The starting design is a nanobody that sits against a mostly helical surface of its target, a HAD family hydrolase from Chloroflexota.

Target sequence: MNSEHLKELKGILFDMDGVLLDSFFAWLGLVNQTASNFGYNPIPESVFRQAYGQSTQEDVQVFFPGQKVETIDAFYENHFFDHKEGIEIFKDTKEVFTKLESLNYQIAVVTNTANNLAKGILSYAELYPKILIGGDDVVNGKPEPDMLFLACERLSLTPSEVLMIGDSKFDKKAAEKAGIYFIGINGINSEKTINSLNELMALI

Starting nanobody: QVQLQESGGGLVQPGGSLRLSCAASGTEDMSDYMGWYRQAPGKERELVASIIGDDYPSYAESVEGRFTISRDNVKNTLYLQMNSLKPEDTAMYYCRDKEDGSWGQGTQVTVSS

The two are predicted to dock like this:
């Protein structure tokens, strides 16, 4: 990431969970409510921390074997906001989105969360990105690059013209496979990191 | 960067057993979230078993009760014990670090009479 590439940057891809808002405890509550409702074992925090950010299909494979993905997606959508006290909306998220739009950056949100639920979570955070790619919009979610390529297509941008902001190894690997520059947030080990979205504005 | 090397595949008759190993290197400790996948000719790669930490395994329905995933954190090695093998278990088997998405090279398992 040199100054020549920075001048070519036209779009920013954001992960949702852990990047635009902190939803870890909301998800932990929801997956345990789901486990209880469908008769599965409780999911310890330390176990879920390793799975946080994966798709519903992966949750079914690991936590709810035998269930249909659409059944679990529906339960998630119907019950996520039972756990809203576990959501922390970062103070600077809306301001940074507004600033980026005023500078004519194109923004997409790319998340392993299913599209309909992700839309609801973003609306709760007062965020309305024009491009949202959810886990059910692609065959393979992160760490595969599929949704990053789809985001680029929808933005009419090449991978070299976009930047990915993520908080997980899933995000980092997806960006590497897509040939997209990656900035890590909130402690993810990467070549370039930030501690808040406001710090992004100083880099671009 | 984690490097993964599978071993233990081979040719076995129906009803037989194999134990696959996956040695992790390039890291001090193997990741807590690991999995075994398989890919039969002409099919997509599918999850067979996963493990989080030492004690949270999960299995695809097609292998439940026949396969056992385990890990040895001292040897930095992931295992898949495969019992009561069937011809439909024939595939290339891959180890995966599910924290960073790294794949091993694969080891062939062939179940044939």
């Amino acid at each position: 990431m040199n100054s020549e590439h920075l001048k070519e940057l036209k779009g920013i891809l954001f992960d949702m969970d852990g990047v635009l808002l902190d939803s870890f405890f909301a998800w932990l509550g929801l997956v345990n409510q789901t486990a209880s409702n469908f008769g599965y074992n409780p999911i310890p925090e330390s176990v879920f921390r390793q799975a946080y950010g994966q798709s519903t299909q992966e949750d079914v494979q690991v936590f709810f074997p035998g269930q249909k993905v659409e059944t679990i997606d529906a339960f998630y959508e119907n019950h996520f906001f039972d756990h809203k006290e576990g959501i922390e909306i970062f103070k600077d998220t809306k301001e940074v989105f507004t600033k980026l739009e005023s500078l004519n950056y194109q923004i997409a949100v790319v998340t392993n969360t299913a599209n309909n639920l992700a839309k609801g979570i973003l609306s709760y955070a007062e965020l309305y990105p024009k491009i949202l790619i959810g886990g059910d919009d692609v065959v393979n979610g992160k760490p595969e690059p599929d949704m990053l390529f789809l985001a680029c297509e929808r933005l009419s941008l090449t991978p070299s013209e976009v930047l990915m902001i993520g908080d997980s190894k899933f995000d980092k690997k997806a960006a590497e496979k897509a040939g997209i520059y990656f900035i890590g947030i909130n402690g993810i080990n990467s070549e370039k990191t930030i501690n808040s979205l406001n710090e992004l504005m100083a880099l671009i | 960067q984690v490097q993964l090397q599978e071993s233990g595949g081979g040719l076995v008759q129906p009803g037989g057993s194999l134990r696959l190993s996956c040695a992790a290197s390039g890291t001090e400790d193997m990741s807590d979230y690991m999995g075994w996948y398989r890919q039969a000719p002409g099919k997509e790669r599918e999850l067979v078993a996963s493990i989080i930490g030492d004690d949270y395994p999960s299995y695809a329905e097609s292998v439940e009760g026949r396969f056992t995933i385990s890990r040895d954190n001292v040897k930095n090695t992931l295992y898949l014990q495969m019992n009561s093998l069937k011809p439909e278990d024939t595939a290339m088997y891959y180890c995966r670090d599910k924290e960073d998405g790294s794949w091993g090279q694969g080891t062939q398992v062939t179940v044939s009479s």

Every structure and binding effect described here is inferred by computation rather than measured. Residues are numbered sequentially along each chain, not by an antibody scheme.

In the binder's CDR1, Asp32 rests on target Gln50, while Tyr33 lies across target Gln50, Ala51, Gln54 and Val62 and hydrogen-bonds to Gln54. From CDR2, Ile52, Tyr56 and Ser58 together cover target Val47, Gln50, Val62 and Phe63, and framework Leu47 meets target Gln61. CDR3 supplies salt bridges from Arg96 to target Glu144 and from Glu99 to target Lys169. Each round makes swaps in the incumbent, the best binder so far.

## Round 1

Q: Binder Ser50 grazes target Val62, Tyr56 covers Val47 and Phe63, Ser58 rests on Val62, and Glu99 pairs with Lys169. What comes of p.Ser50Thr, p.Tyr56Phe, p.Ser58Arg and p.Glu99Asp?

A: Predicted binding is reduced, and the starting design stays. No reliable pose emerges, so no single swap can be blamed.

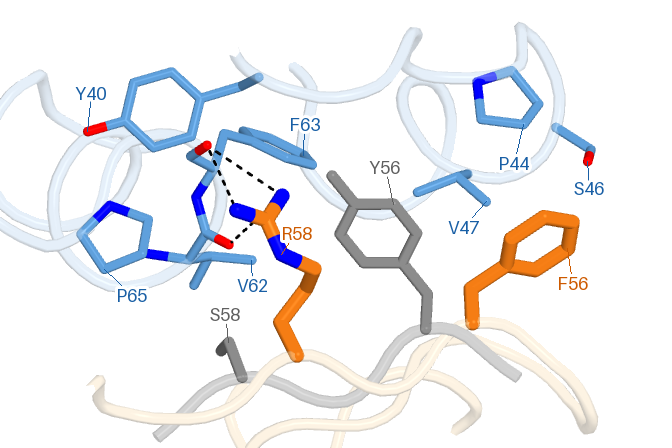
The swaps p.Tyr56Phe and p.Ser58Arg, old side chains gray and new ones orange, with target residues including Val47, Val62 and Phe63 in blue. Throughout, dashed lines are the polar contacts of just the one model drawn; the text follows the consensus of the predictions, so the two can differ.

## Round 2

Q: Binder Lys98 only brushes target Glu58 and Phe170. What does p.Lys98Arg, which keeps the positive charge, do alone?

A: The variant is predicted to bind worse and is dropped. Its placement is too uncertain for contacts to explain why.

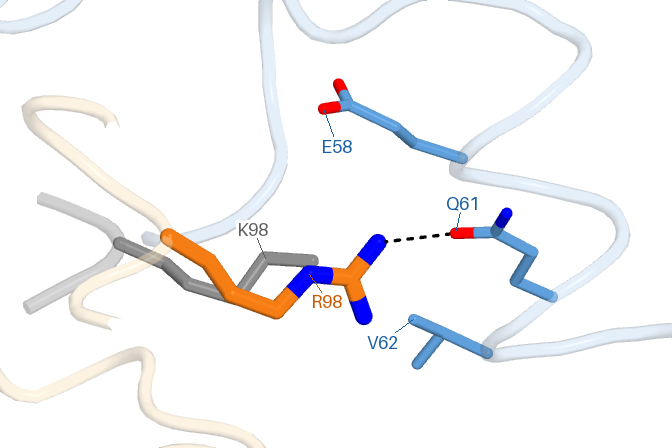
The swap p.Lys98Arg beside target Glu58, Gln61 and Val62.

## Round 3

Q: Suppose p.Lys98Arg comes with p.Asp32Glu and p.Glu99Val, which alter the residues facing target Gln50 and Lys169. What then?

A: Predicted binding is about unchanged, so the incumbent stays. Binder Glu32 still meets Gln50, Val99 lies against Lys169 without a salt bridge, and Arg98 makes only glancing contacts. The added swaps may offset the arginine's cost.

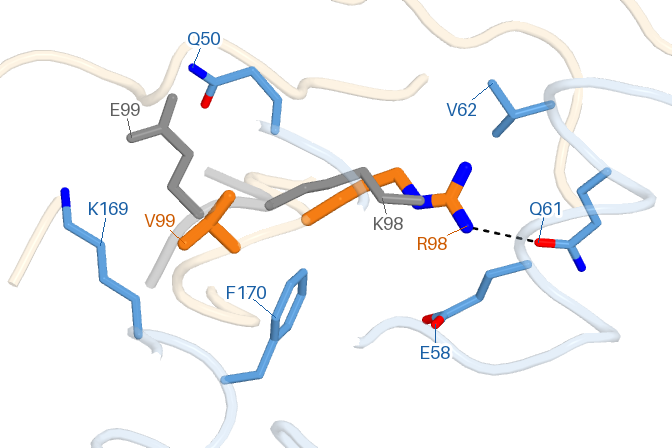
The swaps p.Glu99Val and p.Lys98Arg with target Glu58, Lys169 and Phe170.

## Round 4

Q: Now p.Asp32Glu and p.Glu99Val, facing target Gln50 and Lys169, join p.Tyr56Phe and p.Ser58Thr, where the old residues cover target Val47, Phe63 and Val62. How does this set fare?

A: The modelled interaction gets stronger, and all four swaps carry forward. Binder Phe56 adds target Pro44 to its contacts, and Thr58 hydrogen-bonds to the Val62 backbone while still resting on that residue. Glu32 and Val99 lie against Gln50 and Lys169. A closer fit to the nonpolar patch under CDR2 is a plausible reason, though no swap is isolated.

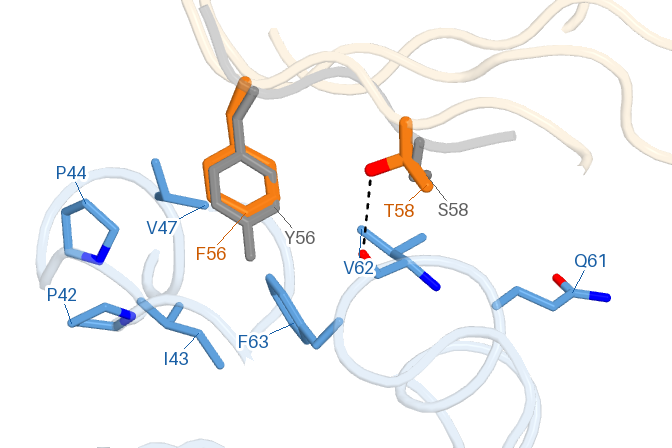
The swaps p.Tyr56Phe and p.Ser58Thr with target Pro44, Val47, Val62 and Phe63.

## Round 5

Q: Binder Asp29 and Pro57 have no stable target contact, and Lys98 skims target Gln61, Pro143 and Phe170. What follows from p.Asp29Tyr, p.Pro57Ile and p.Lys98Arg?

A: Predicted affinity is much higher, making this the incumbent. Binder Arg98 forms a salt bridge with target Glu58, and Thr58 reaches target Pro65, although binder Arg96 and Asp100 lose their respective holds on Glu144 and Lys173. Tyr29 and Ile57 make no lasting contact. Since arginine alone lowers predicted binding in round 2, they may help indirectly by shaping the loops.

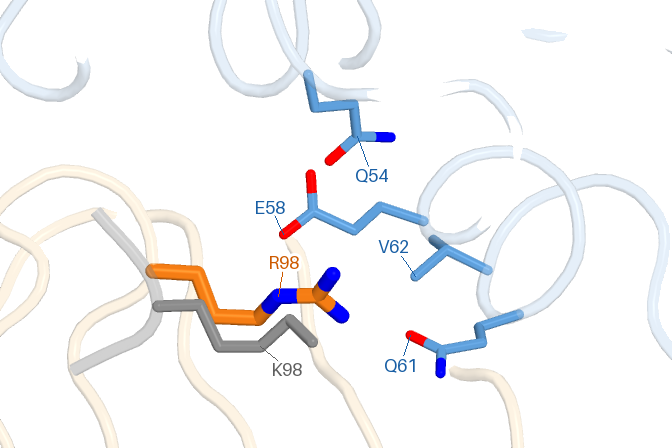
The swap p.Lys98Arg with target Gln54, Glu58, Gln61 and Val62.

## Round 6

Q: Binder Tyr33 spans target Gln50, Ala51, Gln54 and Val62, Arg96 grazes Pro143 and Glu144, and Arg98 pairs with Glu58. What do p.Tyr33Asn, p.Arg96His and p.Arg98Tyr bring?

A: Predicted binding is greatly reduced, and none is kept. Binder Asn33 hydrogen-bonds to the Gln50 backbone, His96 has no steady partner, and Tyr98 leans on Glu58 and Val62. Losing the salt bridge and the packing at position 33 may outweigh new contacts, such as binder Tyr37 with target Gln61.

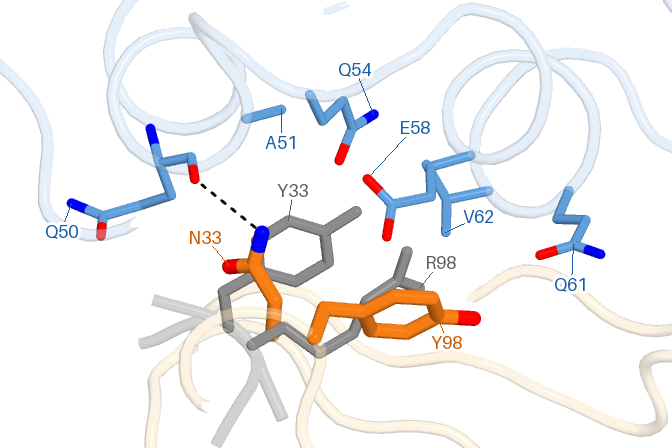
The swaps p.Tyr33Asn and p.Arg98Tyr with target Gln50, Gln54, Glu58 and Val62.

## Round 7

Q: Binder Tyr33 has that broad footprint plus a hydrogen bond to target Gln54. Where does p.Tyr33Leu lead?

A: This design is predicted to bind better and becomes the incumbent. Leu33 touches only target Gln50, but binder Val99 gains target Phe170, and binder Asp100 forms a salt bridge with Lys173. The smaller side chain may let CDR3 settle more closely.

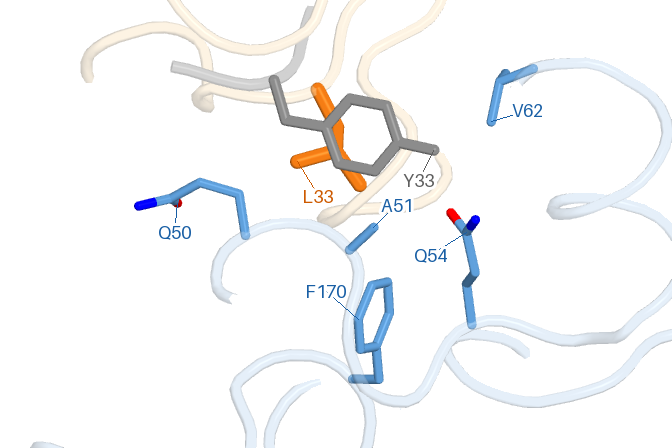
The swap p.Tyr33Leu with target Gln50, Gln54 and Phe170.

## Round 8

Q: Binder Ser50 brushes target Val62, Phe56 covers Pro44, Val47 and Phe63, Arg98 bonds to Gln54 and Glu58, and Gly101 skims Pro143, Glu144 and Lys177. What about p.Ser50Gln, p.Phe56Glu, p.Arg98Phe and p.Gly101Ala?

A: The modelled interaction gets much weaker, and the incumbent holds. There is no trustworthy pose, but putting a charge on a nonpolar patch and removing Glu58's partner are both plausible costs.

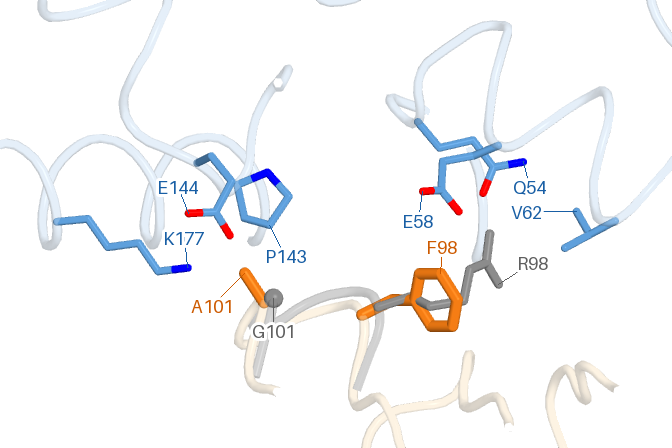
The swaps p.Arg98Phe and p.Gly101Ala, laid onto the earlier design's pose, with target Gln54, Glu58, Glu144 and Lys177.

## Round 9

Q: Binder Leu33 rests on target Gln50. How does the aromatic ring of p.Leu33Phe compare?

A: Predicted affinity is far lower, so leucine stays. Phe33 shifts onto target Ala51, Gln54 and Val62, while binder Arg98 loses its hydrogen bond to Gln54 and Val99 leaves Phe170. The ring seems to gain its contacts at CDR3's expense.

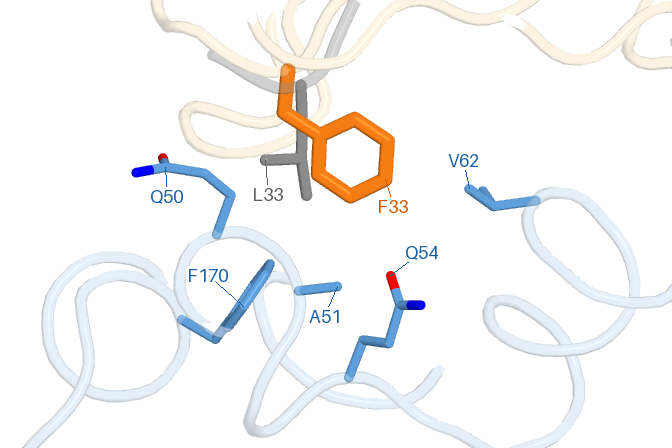
The swap p.Leu33Phe with target Ala51, Gln54, Val62 and Phe170.

## Round 10

Q: Binder Arg98 hydrogen-bonds to target Gln54 and pairs with Glu58. What does p.Arg98Tyr do by itself?

A: The variant is predicted to bind worse and is set aside. Tyr98 lies against target Glu58 and Val62 but makes neither polar link. Extra packing elsewhere apparently cannot replace a positive charge beside the glutamate.

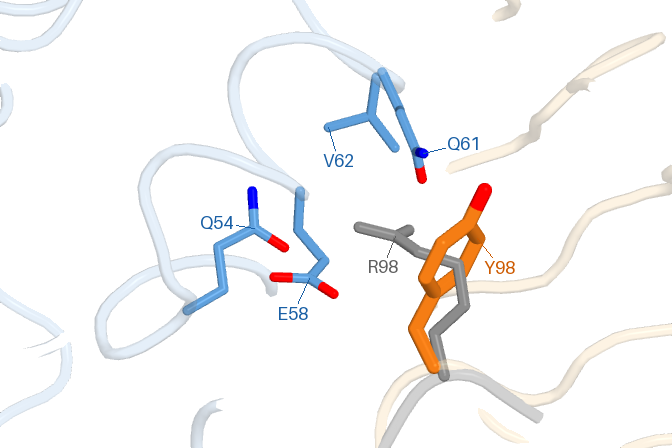
The swap p.Arg98Tyr with target Gln54, Glu58 and Val62.

## Round 11

Q: Binder Glu32 lies against target Gln50. What is the effect of p.Glu32Tyr?

A: Predicted binding is reduced, and glutamate remains. Tyr32 touches the same glutamine, so the contacts leave the difference unexplained.

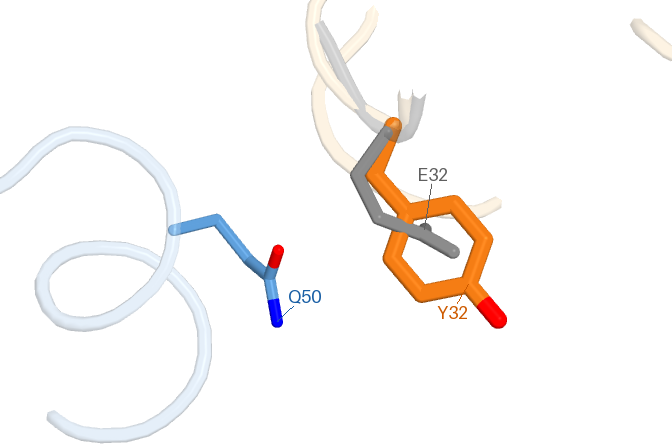
The swap p.Glu32Tyr beside target Gln50.

## Round 12

Q: What if p.Glu32Arg reverses the charge at that same contact with target Gln50?

A: The modelled interaction weakens, and the swap is dropped. Binder Arg32 keeps the contact and even adds a hydrogen bond to Gln50. Together with round 11, this hints at a preference for negative charge, though no salt bridge accounts for it.

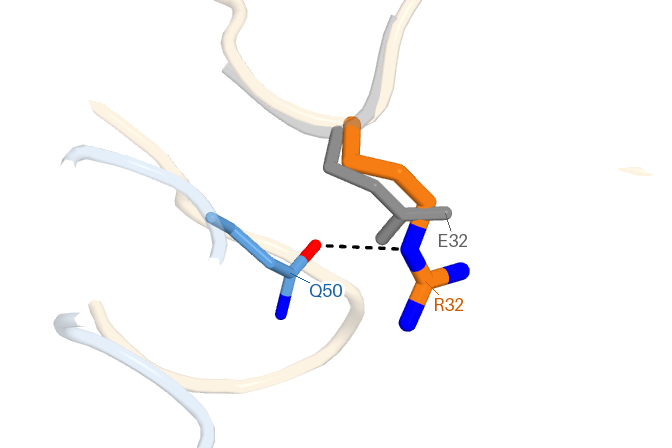
The swap p.Glu32Arg beside target Gln50.

## Round 13

Q: Binder Glu32 and Leu33 meet target Gln50, Thr58 holds Val62 and Pro65, and Val99 covers Lys169 and Phe170. How do p.Glu32Asp, p.Leu33Phe, p.Thr58Ser and p.Val99Leu fare?

A: Predicted binding is sharply reduced, leaving the incumbent in place. No dependable pose is found. Phe33 is a suspect, given round 9, but the others may contribute.

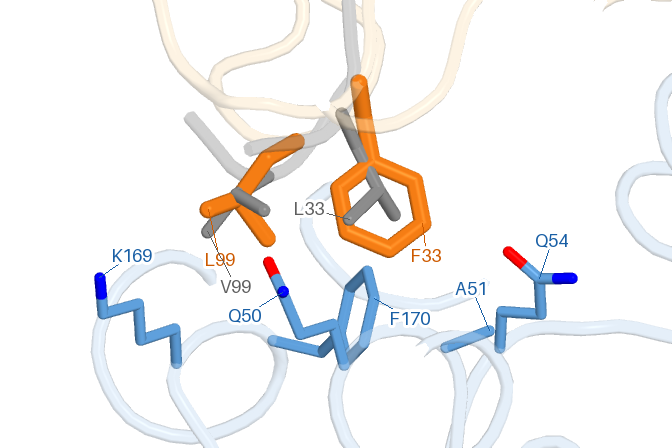
The swaps p.Leu33Phe and p.Val99Leu with target Gln50, Lys169 and Phe170.

## Round 14

Q: Binder Leu33 meets target Gln50, Phe56 and Thr58 cover the patch around Val47 and Val62, and Val99 touches Lys169 and Phe170. What happens when p.Leu33Tyr, p.Phe56Tyr, p.Thr58Ser and p.Val99Glu restore the starting residues?

A: Predicted affinity is lower, so the incumbent stands. Tyr33 regains its broad footprint and Tyr56 matches the phenylalanine's contacts, but Ser58 misses target Pro65 and Glu99 touches Lys169 without a salt bridge. Binder Arg98 loses its bond to target Gln54, and Asp100 its bonds to Lys173 and Lys177. A loosened CDR3 may be the cause.

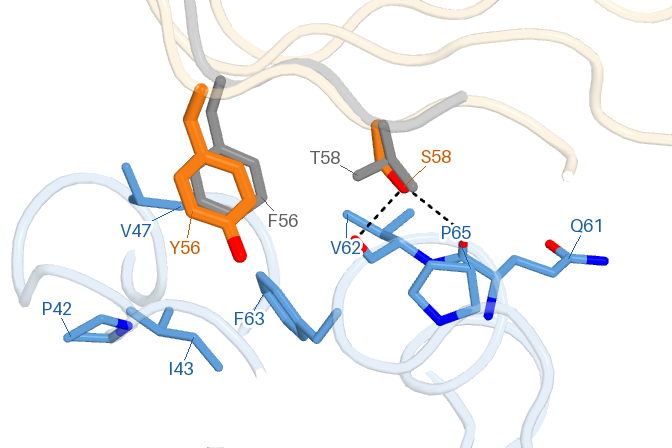
The swaps p.Phe56Tyr and p.Thr58Ser with target Val47, Val62, Phe63 and Pro65.

## Round 15

Q: Binder Thr58 hydrogen-bonds to the backbone of target Val62 and nestles against Val62 and Pro65. How does p.Thr58Asn compare?

A: It is predicted to bind worse, and threonine stays. Asn58 keeps the hydrogen bond but loses the packing, which suggests that threonine's methyl group matters here.

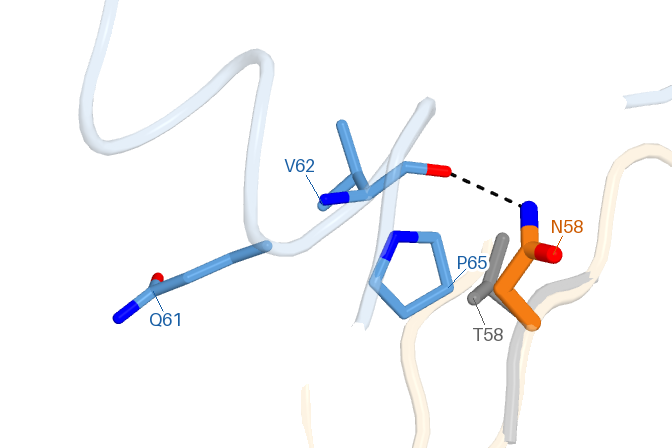
The swap p.Thr58Asn with target Gln61, Val62 and Pro65.

## Round 16

Q: Binder Leu33 contacts target Gln50. What does p.Leu33Ile, which moves the branch point toward the backbone, produce?

A: The modelled interaction gets weaker, so leucine is retained. Ile33 adds target Ala51, while binder Arg98 moves its hydrogen bond from target Gln54 to Gln61. Shape at position 33 appears to influence how the arginine sits.

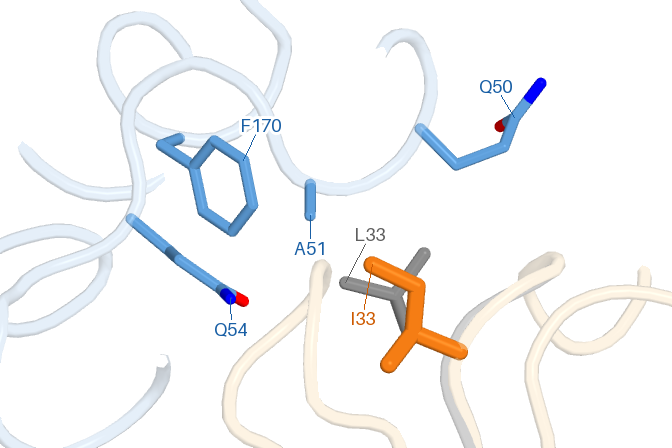
The swap p.Leu33Ile with target Gln50, Ala51 and Gln54.

## What the target wants

The best design overall comes from round 7 and is predicted to bind far better than the start, with a confidently modelled interface. It carries p.Asp29Tyr, p.Asp32Glu, p.Tyr33Leu, p.Tyr56Phe, p.Pro57Ile, p.Ser58Thr, p.Lys98Arg and p.Glu99Val.

Final nanobody: QVQLQESGGGLVQPGGSLRLSCAASGTEYMSELMGWYRQAPGKERELVASIIGDDFITYAESVEGRFTISRDNVKNTLYLQMNSLKPEDTAMYYCRDRVDGSWGQGTQVTVSS

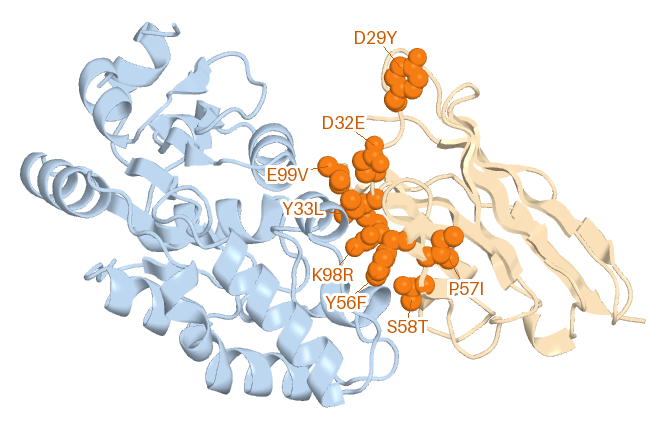
The whole final complex, target pale blue and binder pale orange, with side chains that differ from the start as orange spheres.

In CDR2, the predictions favor nonpolar cover for target Pro44, Val47 and Phe63, supplied by binder Phe56 and Ile52. At position 58 they favor threonine, which both bonds to the backbone of target Val62 and fits against Val62 and Pro65.

In CDR3, they favor complementary charges: binder Arg96 and Arg98 at target Glu58, and binder Asp100 at target Lys173, with nonpolar Val99 against target Lys169 and Phe170. Arg98 also bonds to target Gln54, but its value depends on the surrounding sequence, and it enters alongside Tyr29 and Ile57, whose separate roles are untested.

In CDR1, they favor Glu32 and Leu33 against target Gln50. Leucine outperforms tyrosine, phenylalanine and isoleucine despite touching less of the target, probably because it leaves CDR3 well seated. The predictions argue against tyrosine or arginine at binder position 32, asparagine at 58, tyrosine at 98 and, most strongly among single swaps, phenylalanine at 33.